Interface edits to a minibinder against TsaE

The target is the bacterial tRNA threonylcarbamoyladenosine biosynthesis protein TsaE.

Target sequence: MVRVTSSSPFETEEIGRRLGRLLKAGDIVCLFGDLGAGKTTMVKGIASSFGISSRDVTSASFTVIAGYPVTPPFYHIDLYRIESPDDLESTGIWDIIGGESVSVIEWAERLGDEKLVQSVRVYFEEPAEDIRVITIEGINEENWSDMQARQA

Starting binder sequence: MEKEFEIDLGDDDDNIVIKVKMVKDKDGKYFYHVKFKNKDKPELKVEVTIFLPEEDLEQLKKEVREHKKIFKDLLQ

This is the structural model for those sequences.
Amino acid sequence: MVRVTSSSPFETEEIGRRLGRLLKAGDIVCLFGDLGAGKTTMVKGIASSFGISSRDVTSASFTVIAGYPVTPPFYHIDLYRIESPDDLESTGIWDIIGGESVSVIEWAERLGDEKLVQSVRVYFEEPAEDIRVITIEGINEENWSDMQARQA
Amino acid sequence: MEKEFEIDLGDDDDNIVIKVKMVKDKDGKYFYHVKFKNKDKPELKVEVTIFLPEEDLEQLKKEVREHKKIFKDLLQ
Repeated sequence: MVRVTSSSPFETEEIGRRLGRLLKAGDIVCLFGDLGAGKTTMVKGIASSFGISSRDVTSASFTVIAGYPVTPPFYHIDLYRIESPDDLESTGIWDIIGGESVSVIEWAERLGDEKLVQSVRVYFEEPAEDIRVITIEGINEENWSDMQARQA
Repeated sequence: MEKEFEIDLGDDDDNIVIKVKMVKDKDGKYFYHVKFKNKDKPELKVEVTIFLPEEDLEQLKKEVREHKKIFKDLLQ
């Protein structure tokens, strides 16, 4: 378990970029947190590690899945509007996640009892104004710590 | 129910083909699986899934147009 604090969108995006460098084809990142917690900012950071510009990642009102033509293929999934298992089936999500792509899922709470045994799980908490606590499970903690040493 | 079609946005950027598969679920909700492809570079493609609570071709075109603006540089 990795626990980090962020006090700005820039710091949240940097945490995302660092996490993205640890991801491989088949990895699934699940983001859990309230509206405005910084999930889309985290997605921008993760996506940047795959060469995707922040401006190409948005929180579009009706978009559930956005796939990007990078290697490995990258998918940004936002389940905010998804209310039932039938909705999930109709999105095409089960044909996309896993396999040879990297997927980042906002509002992963909407998956319900669906379990992604090998997912990276990211929890956003706001214990105080302008303070985010971000908890990351399902990554190699030694690899995370090695990335810290390259900050200069 | 599933239905496939192409969208013509009527703009001057004609090297991008837009194909749609519409899926209507049991609750009457509409999911649109949209593929953007460069005709001259078929390896450059983008996929999105758009959710609309009702069948609305004009709203779908609006959403597709917004996504085309976002992905234009990635599809060149």

All structures and effects on binding described here are computed predictions, not measurements.

Round 1 makes the edit F51D in the binder's fourth strand, where F51 shares a backbone hydrogen bond with target F62 and rests against target R81. The predicted effect on binding is unfavorable, and the starting design stays. D51 keeps the backbone bond and forms a salt bridge with R81, which may not repay the cost of replacing a nonpolar ring with a charge that prefers water.

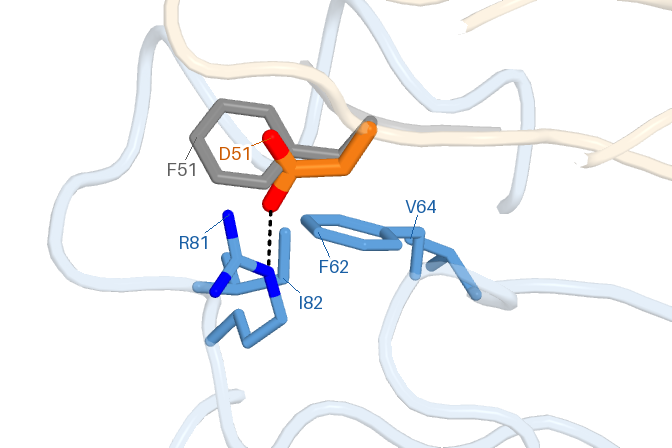
F51D beside target F62, V64, R81 and I82, with the old side chain gray, the new one orange and target residues blue. Only one of the repeated predictions is pictured each time, with dashes for its possible hydrogen bonds; the description keeps to bonds found in a majority of the models.

Round 2 tests F31L in the third strand, where the ring lies against target I82, D87, S90 and T91. This binder is predicted to bind more weakly than the starting design and is set aside. Leucine retains S90 and T91 but loses I82 and D87, suggesting that it is too small to span the patch.

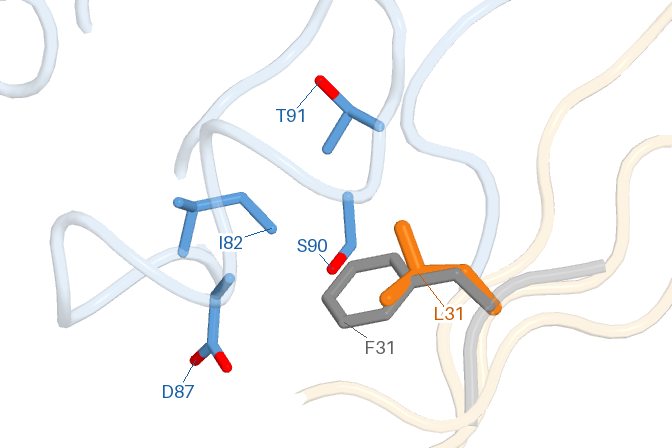
F31L with target I82, D87, S90 and T91.

Round 3 introduces D25N in the second strand, where the aspartate sits close to the similarly charged target D87. The prediction is a better binder, and it becomes the best design so far. N25 hydrogen bonds to target D86 and D87 and rests against D86. The amide probably helps by removing repulsion and offering these acids a hydrogen bond donor, with little change in size.

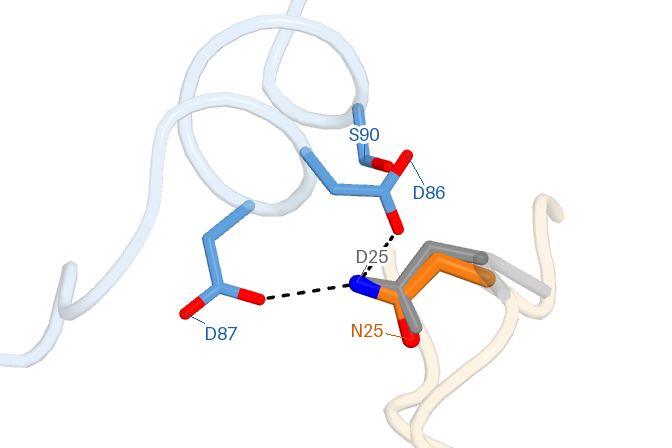
D25N with target D86, D87 and S90.

Round 4 makes V46L in the fourth strand, where valine touches target G67, Y68 and P69. The computed verdict is neutral, so valine stays. Leucine meets the same residues, and its extra carbon apparently finds little more to cover.

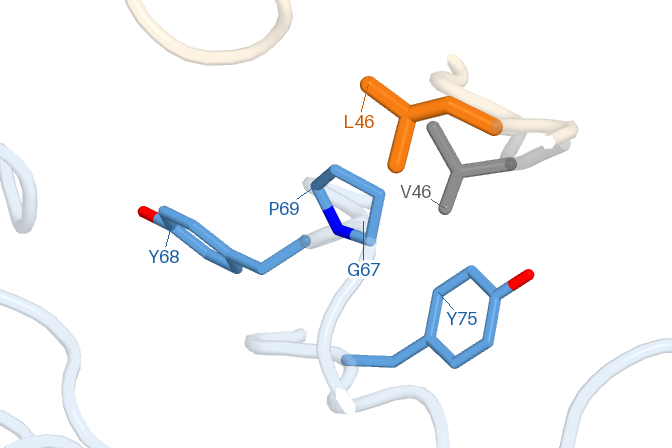
V46L with target G67, Y68, P69 and Y75.

Round 5 combines V23S in the second strand with H33L in the third. V23 only grazes target S90, while H33 hydrogen bonds to the S90 backbone and touches target T91. Modelled binding is weaker than for the best design so far, and both edits are dropped. Neither new residue holds a steady target contact. Loss of the histidine's hydrogen bond is a plausible cause, although the two effects cannot be separated.

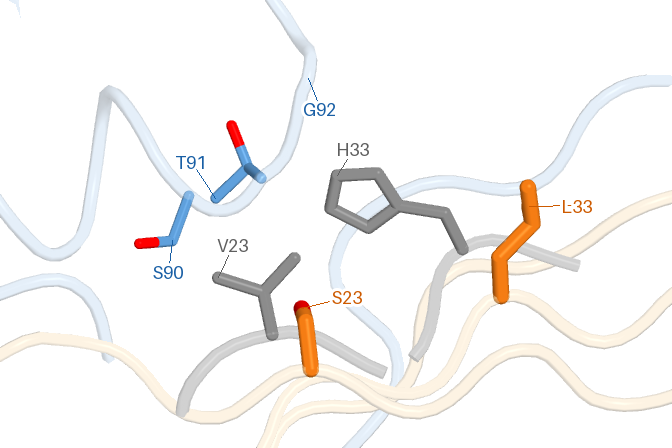
V23S and H33L with target S90, T91 and G92.

Round 6 tests H67I in the binder's helix, where histidine lies against target T63 and hydrogen bonds to it. No change in binding is predicted, and histidine stays. Isoleucine only brushes T63. Contacts gained elsewhere, including binder F71 with target Y68 and binder E47 with target Y75, may offset the loss.

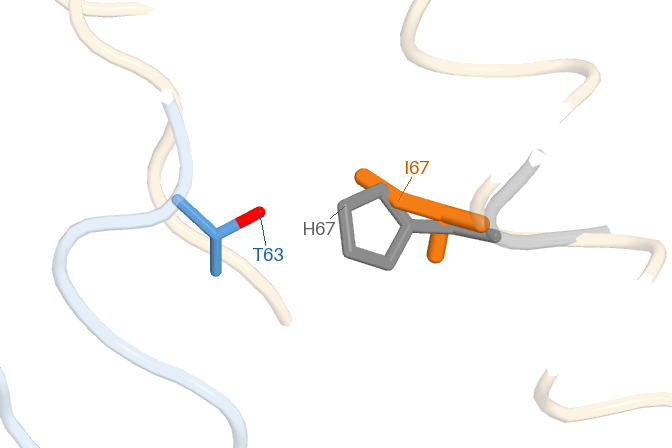
H67I near target T63, with the old binder laid onto the new pose.

Round 7 pairs F31R with the helix edit Q59S. F31 covers target I82, D87, S90 and T91, and Q59 touches target F62. The predicted effect is strongly unfavorable, and neither edit is kept. R31 holds only S90, bonding to its backbone, while S59 has no steady partner. Binder N25 also loses its bond to D87, and binder H33 its bond to S90. Removal of the ring probably contributes, as in round 2, but Q59S may share the cost.

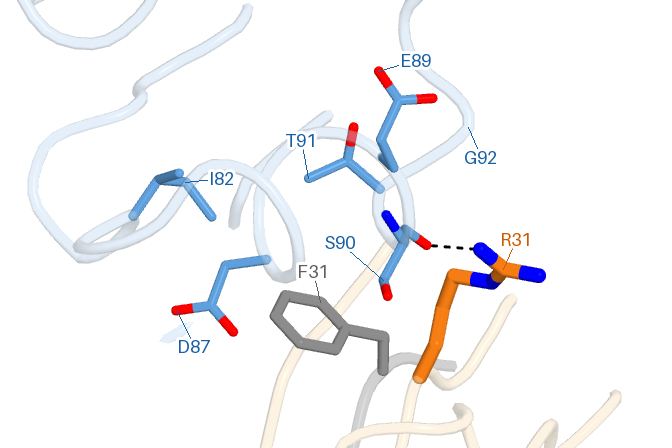
F31R with target I82, D87, S90 and T91.

Round 8 makes D27A in a loop and K29A in the third strand. D27 sits near the like charges of target D86 and D87, while K29 forms salt bridges with target E83 and D87. This binder is expected to bind more weakly than the best design so far and is discarded. Both alanines merely skim D87. Losing the lysine's salt bridges likely outweighs any relief from removing the aspartate, though neither edit is tested alone.

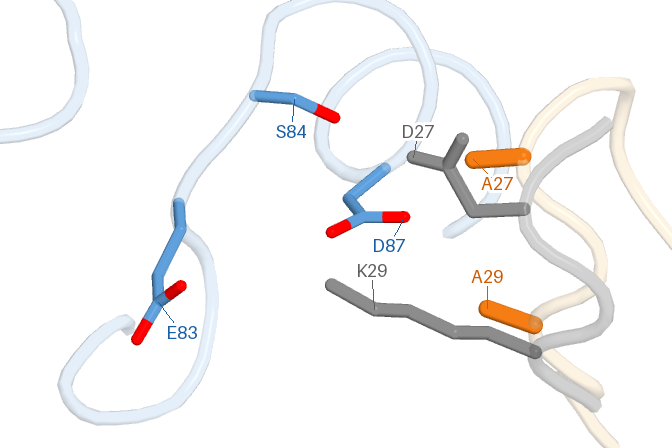
D27A and K29A with target E83, S84 and D87.

Round 9 combines F51L with E66K in the helix. F51 pairs with the backbone of target F62 and leans on target R81, whereas E66 has no steady target contact. The result is a better predicted binder, and both edits join D25N in the best design so far. L51 preserves those contacts and adds a backbone hydrogen bond to R81, while K66 still has no steady partner. Elsewhere, binder N25, D27 and E47 gain hydrogen bonds to target S90, S84 and Y75, respectively. Leucine may suit this site by being smaller yet, unlike aspartate, still nonpolar. However, E66K also makes the binder less negative toward an acidic site, so neither edit can take sole credit.

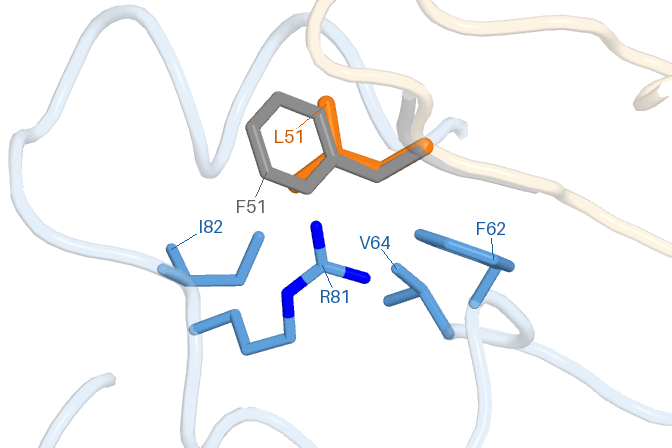
F51L with target F62, V64, R81 and I82.

Round 10 tests D27K with F31R. D27 now hydrogen bonds to target S84 near the acidic D86 and D87, and F31 still spans target I82, D87, S90 and T91. The computed verdict is strongly unfavorable, and the pair is dropped. K27 makes only glancing contact and no salt bridge, while R31 keeps S90 and T91 but loses I82 and D87. Both large setbacks share F31R, suggesting that a positive charge cannot replace the ring even beside acidic residues.

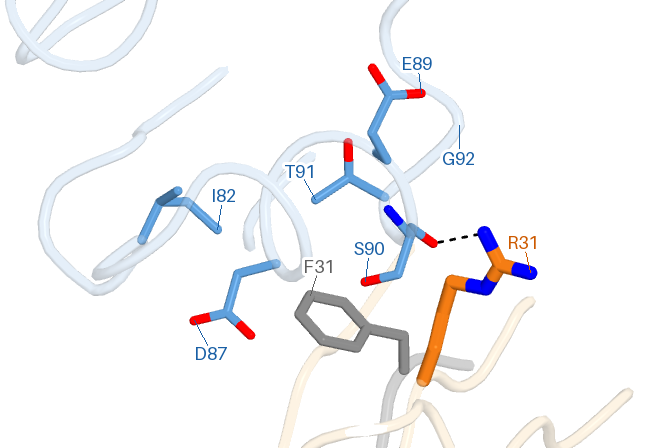
F31R with target I82, D87, E89, S90 and T91.

Round 11 makes T49V in the fourth strand. T49 pairs with the backbone of target V64 and I65, touches both and target T91, and hydrogen bonds to the T91 backbone. Predicted binding matches that of the best design so far, which keeps threonine. Valine retains the backbone pairing and the I65 contact but gives up the rest, so the main chain seems to matter more here than the hydroxyl.

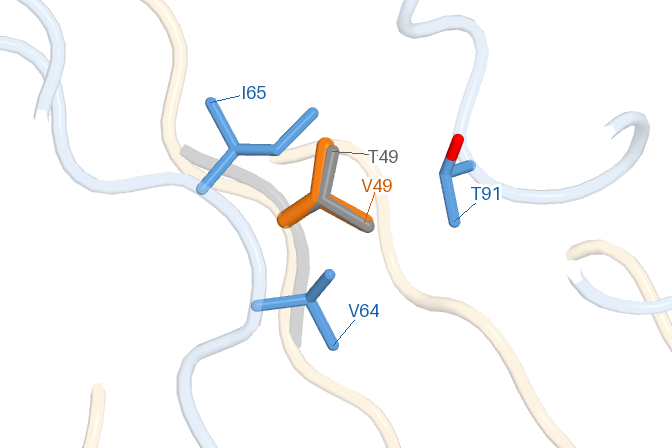
T49V with target V64, I65 and T91.

Round 12 tests the neighboring V48A, where valine lightly brushes target T63, I65, A66 and G67. Essentially no change in binding is expected, and the edit is not kept. Alanine grazes only I65, consistent with a side chain that contributes little to the interface.

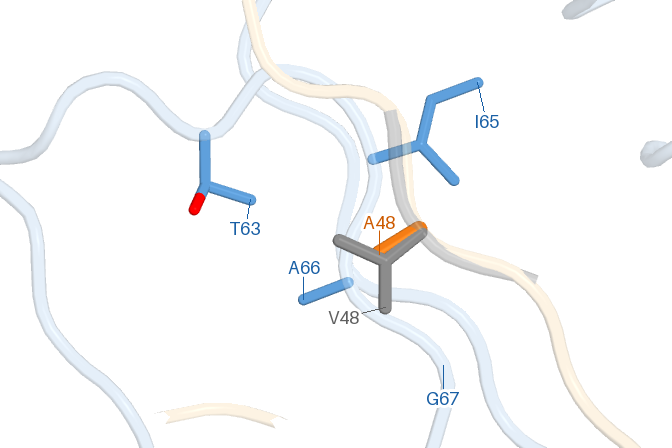
V48A with target T63, I65, A66 and G67.

Round 13 introduces D73R in the helix. D73 forms a salt bridge with target R55 in the starting design but has no steady contact in the best design so far. The modelled effect is neutral, and aspartate stays. Arginine forms a salt bridge with target D56 but also lies against the positive R55, so attraction and repulsion may cancel.

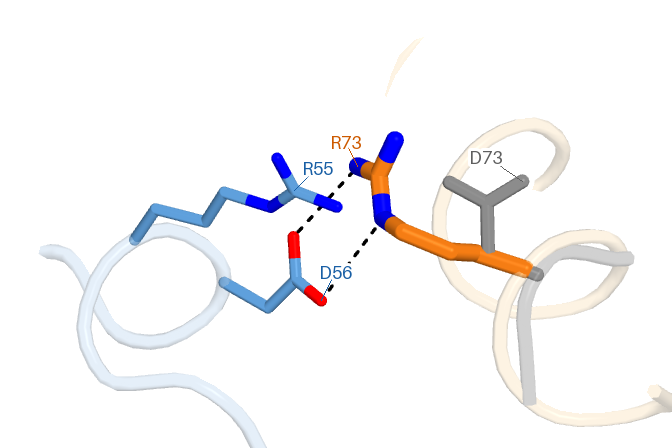
D73R with target R55 and D56.

Round 14 combines D73R with L74F. D73 lacks a steady partner, while L74 rests on target Y68, P69 and V70. This binder is predicted to bind about as strongly as the best design so far, and neither edit is adopted. R73 again meets target R55 and D56, while F74 keeps P69 and V70 but loses Y68. The larger ring appears to offer no better fit.

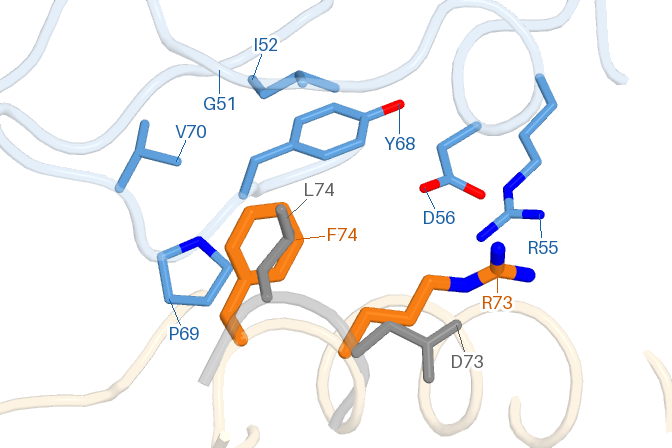
D73R and L74F with target R55, D56, Y68, P69 and V70.

Round 15 returns to H67I, now in a design carrying F51L and E66K. Here histidine touches target A66 as well as contacting and hydrogen bonding to target T63. The prediction is a worse binder, so histidine stays. Isoleucine again only brushes T63, but the A66 contact is also lost and the gains seen in round 6 do not recur. This may explain why the same edit is tolerated in one design and costly in another.

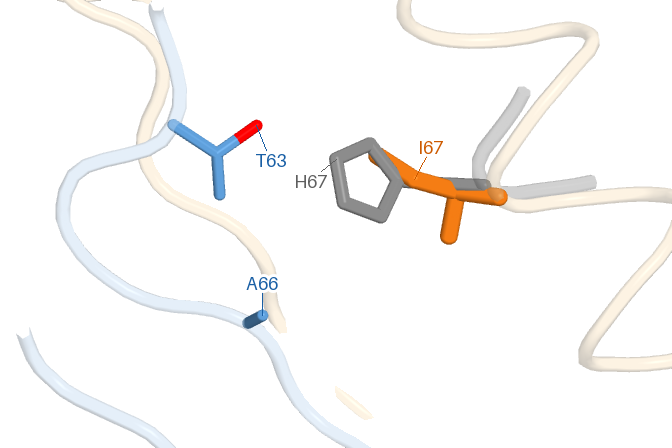
H67I with target T63 and A66.

Round 16 makes E47T in the fourth strand, where glutamate has backbone hydrogen bonds with target G67 and Y75 and touches target I96. The predicted verdict is neutral, and glutamate is retained. Threonine reproduces all these contacts, suggesting that they do not need a long, charged side chain.

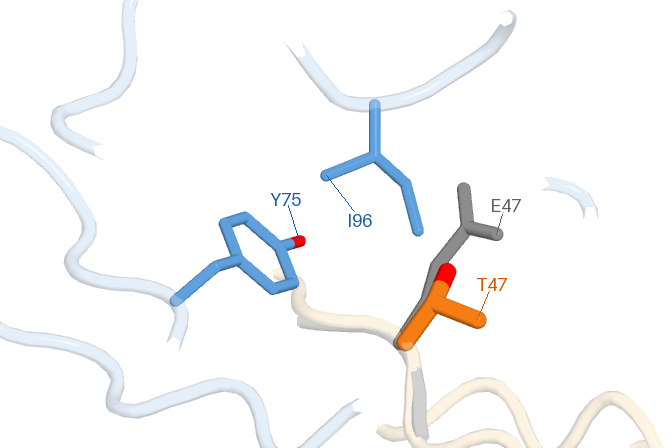
E47T with target Y75 and I96.

Round 17 tests L44I at a loop position with no lasting target contact. Computed binding is about level with the best design so far, and leucine stays. Isoleucine just reaches target P69, probably too lightly for this conservative exchange to matter.

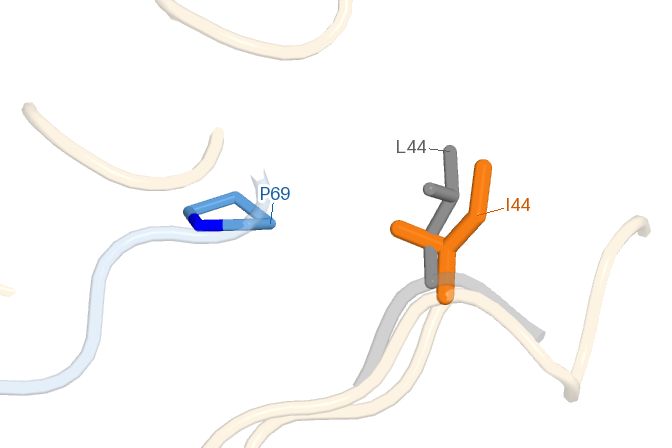
L44I with target P69.

Round 18 makes V48N, replacing the valine that skims target T63, I65, A66 and G67. No appreciable change in binding is predicted, and valine stays. Asparagine adds a hydrogen bond to the G67 backbone, which may only replace bonds that the amide would otherwise make with water.

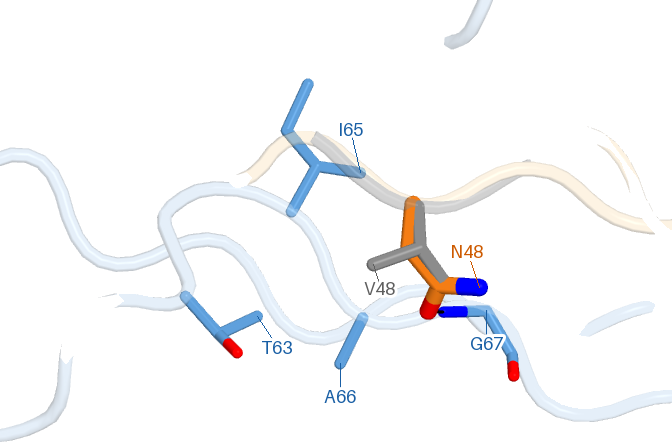
V48N with target T63, I65, A66 and G67.

The best design overall comes from round 9 and carries D25N, F51L and E66K. It is predicted to bind far better than the starting design, and its interface is modelled with confidence.

Final binder sequence: MEKEFEIDLGDDDDNIVIKVKMVKNKDGKYFYHVKFKNKDKPELKVEVTILLPEEDLEQLKKEVRKHKKIFKDLLQ

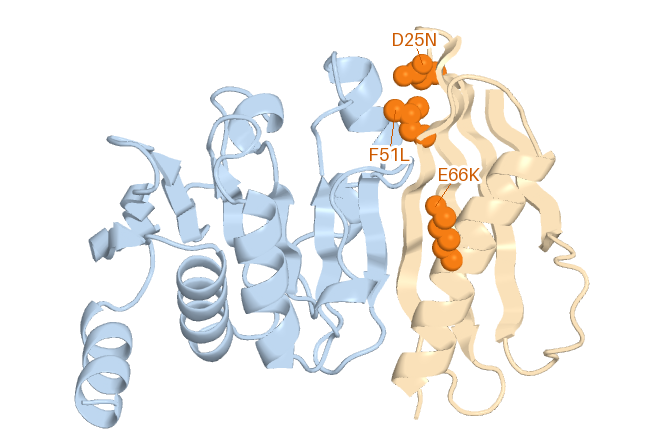
The final complex, with the target pale blue, the binder pale orange and the side chains that differ from the start as orange spheres.

The predictions favor a binder whose fourth strand pairs with the backbone of target F62, V64, I65 and G67 through binder positions 47, 49 and 51. Binder positions 46 to 49 tolerate the side chains tried, while position 51 does better with a nonpolar residue than with aspartate. Toward the target's acidic E83, D86 and D87, the favored binder has a neutral hydrogen bond donor at 25 and probably a lysine at 29. Beside them, phenylalanine at 31 covers target I82, D87, S90 and T91.

Histidines at binder positions 33 and 67 appear worth keeping for their bonds to target S90 and T63, although the first is tested only in a pair and the second depends on context. Nonpolar binder residues complete the modelled interface, with I50 and L52 on target F62, and V46 and L74 around target Y68 and P69. The predictions argue against an acid at 25 or 51, leucine or arginine at 31, and trimming 27 and 29 together to alanine. They also give no reason to value a new salt bridge or hydrogen bond for its own sake, since those made by binder D51, R73 and N48 bring no predicted gain.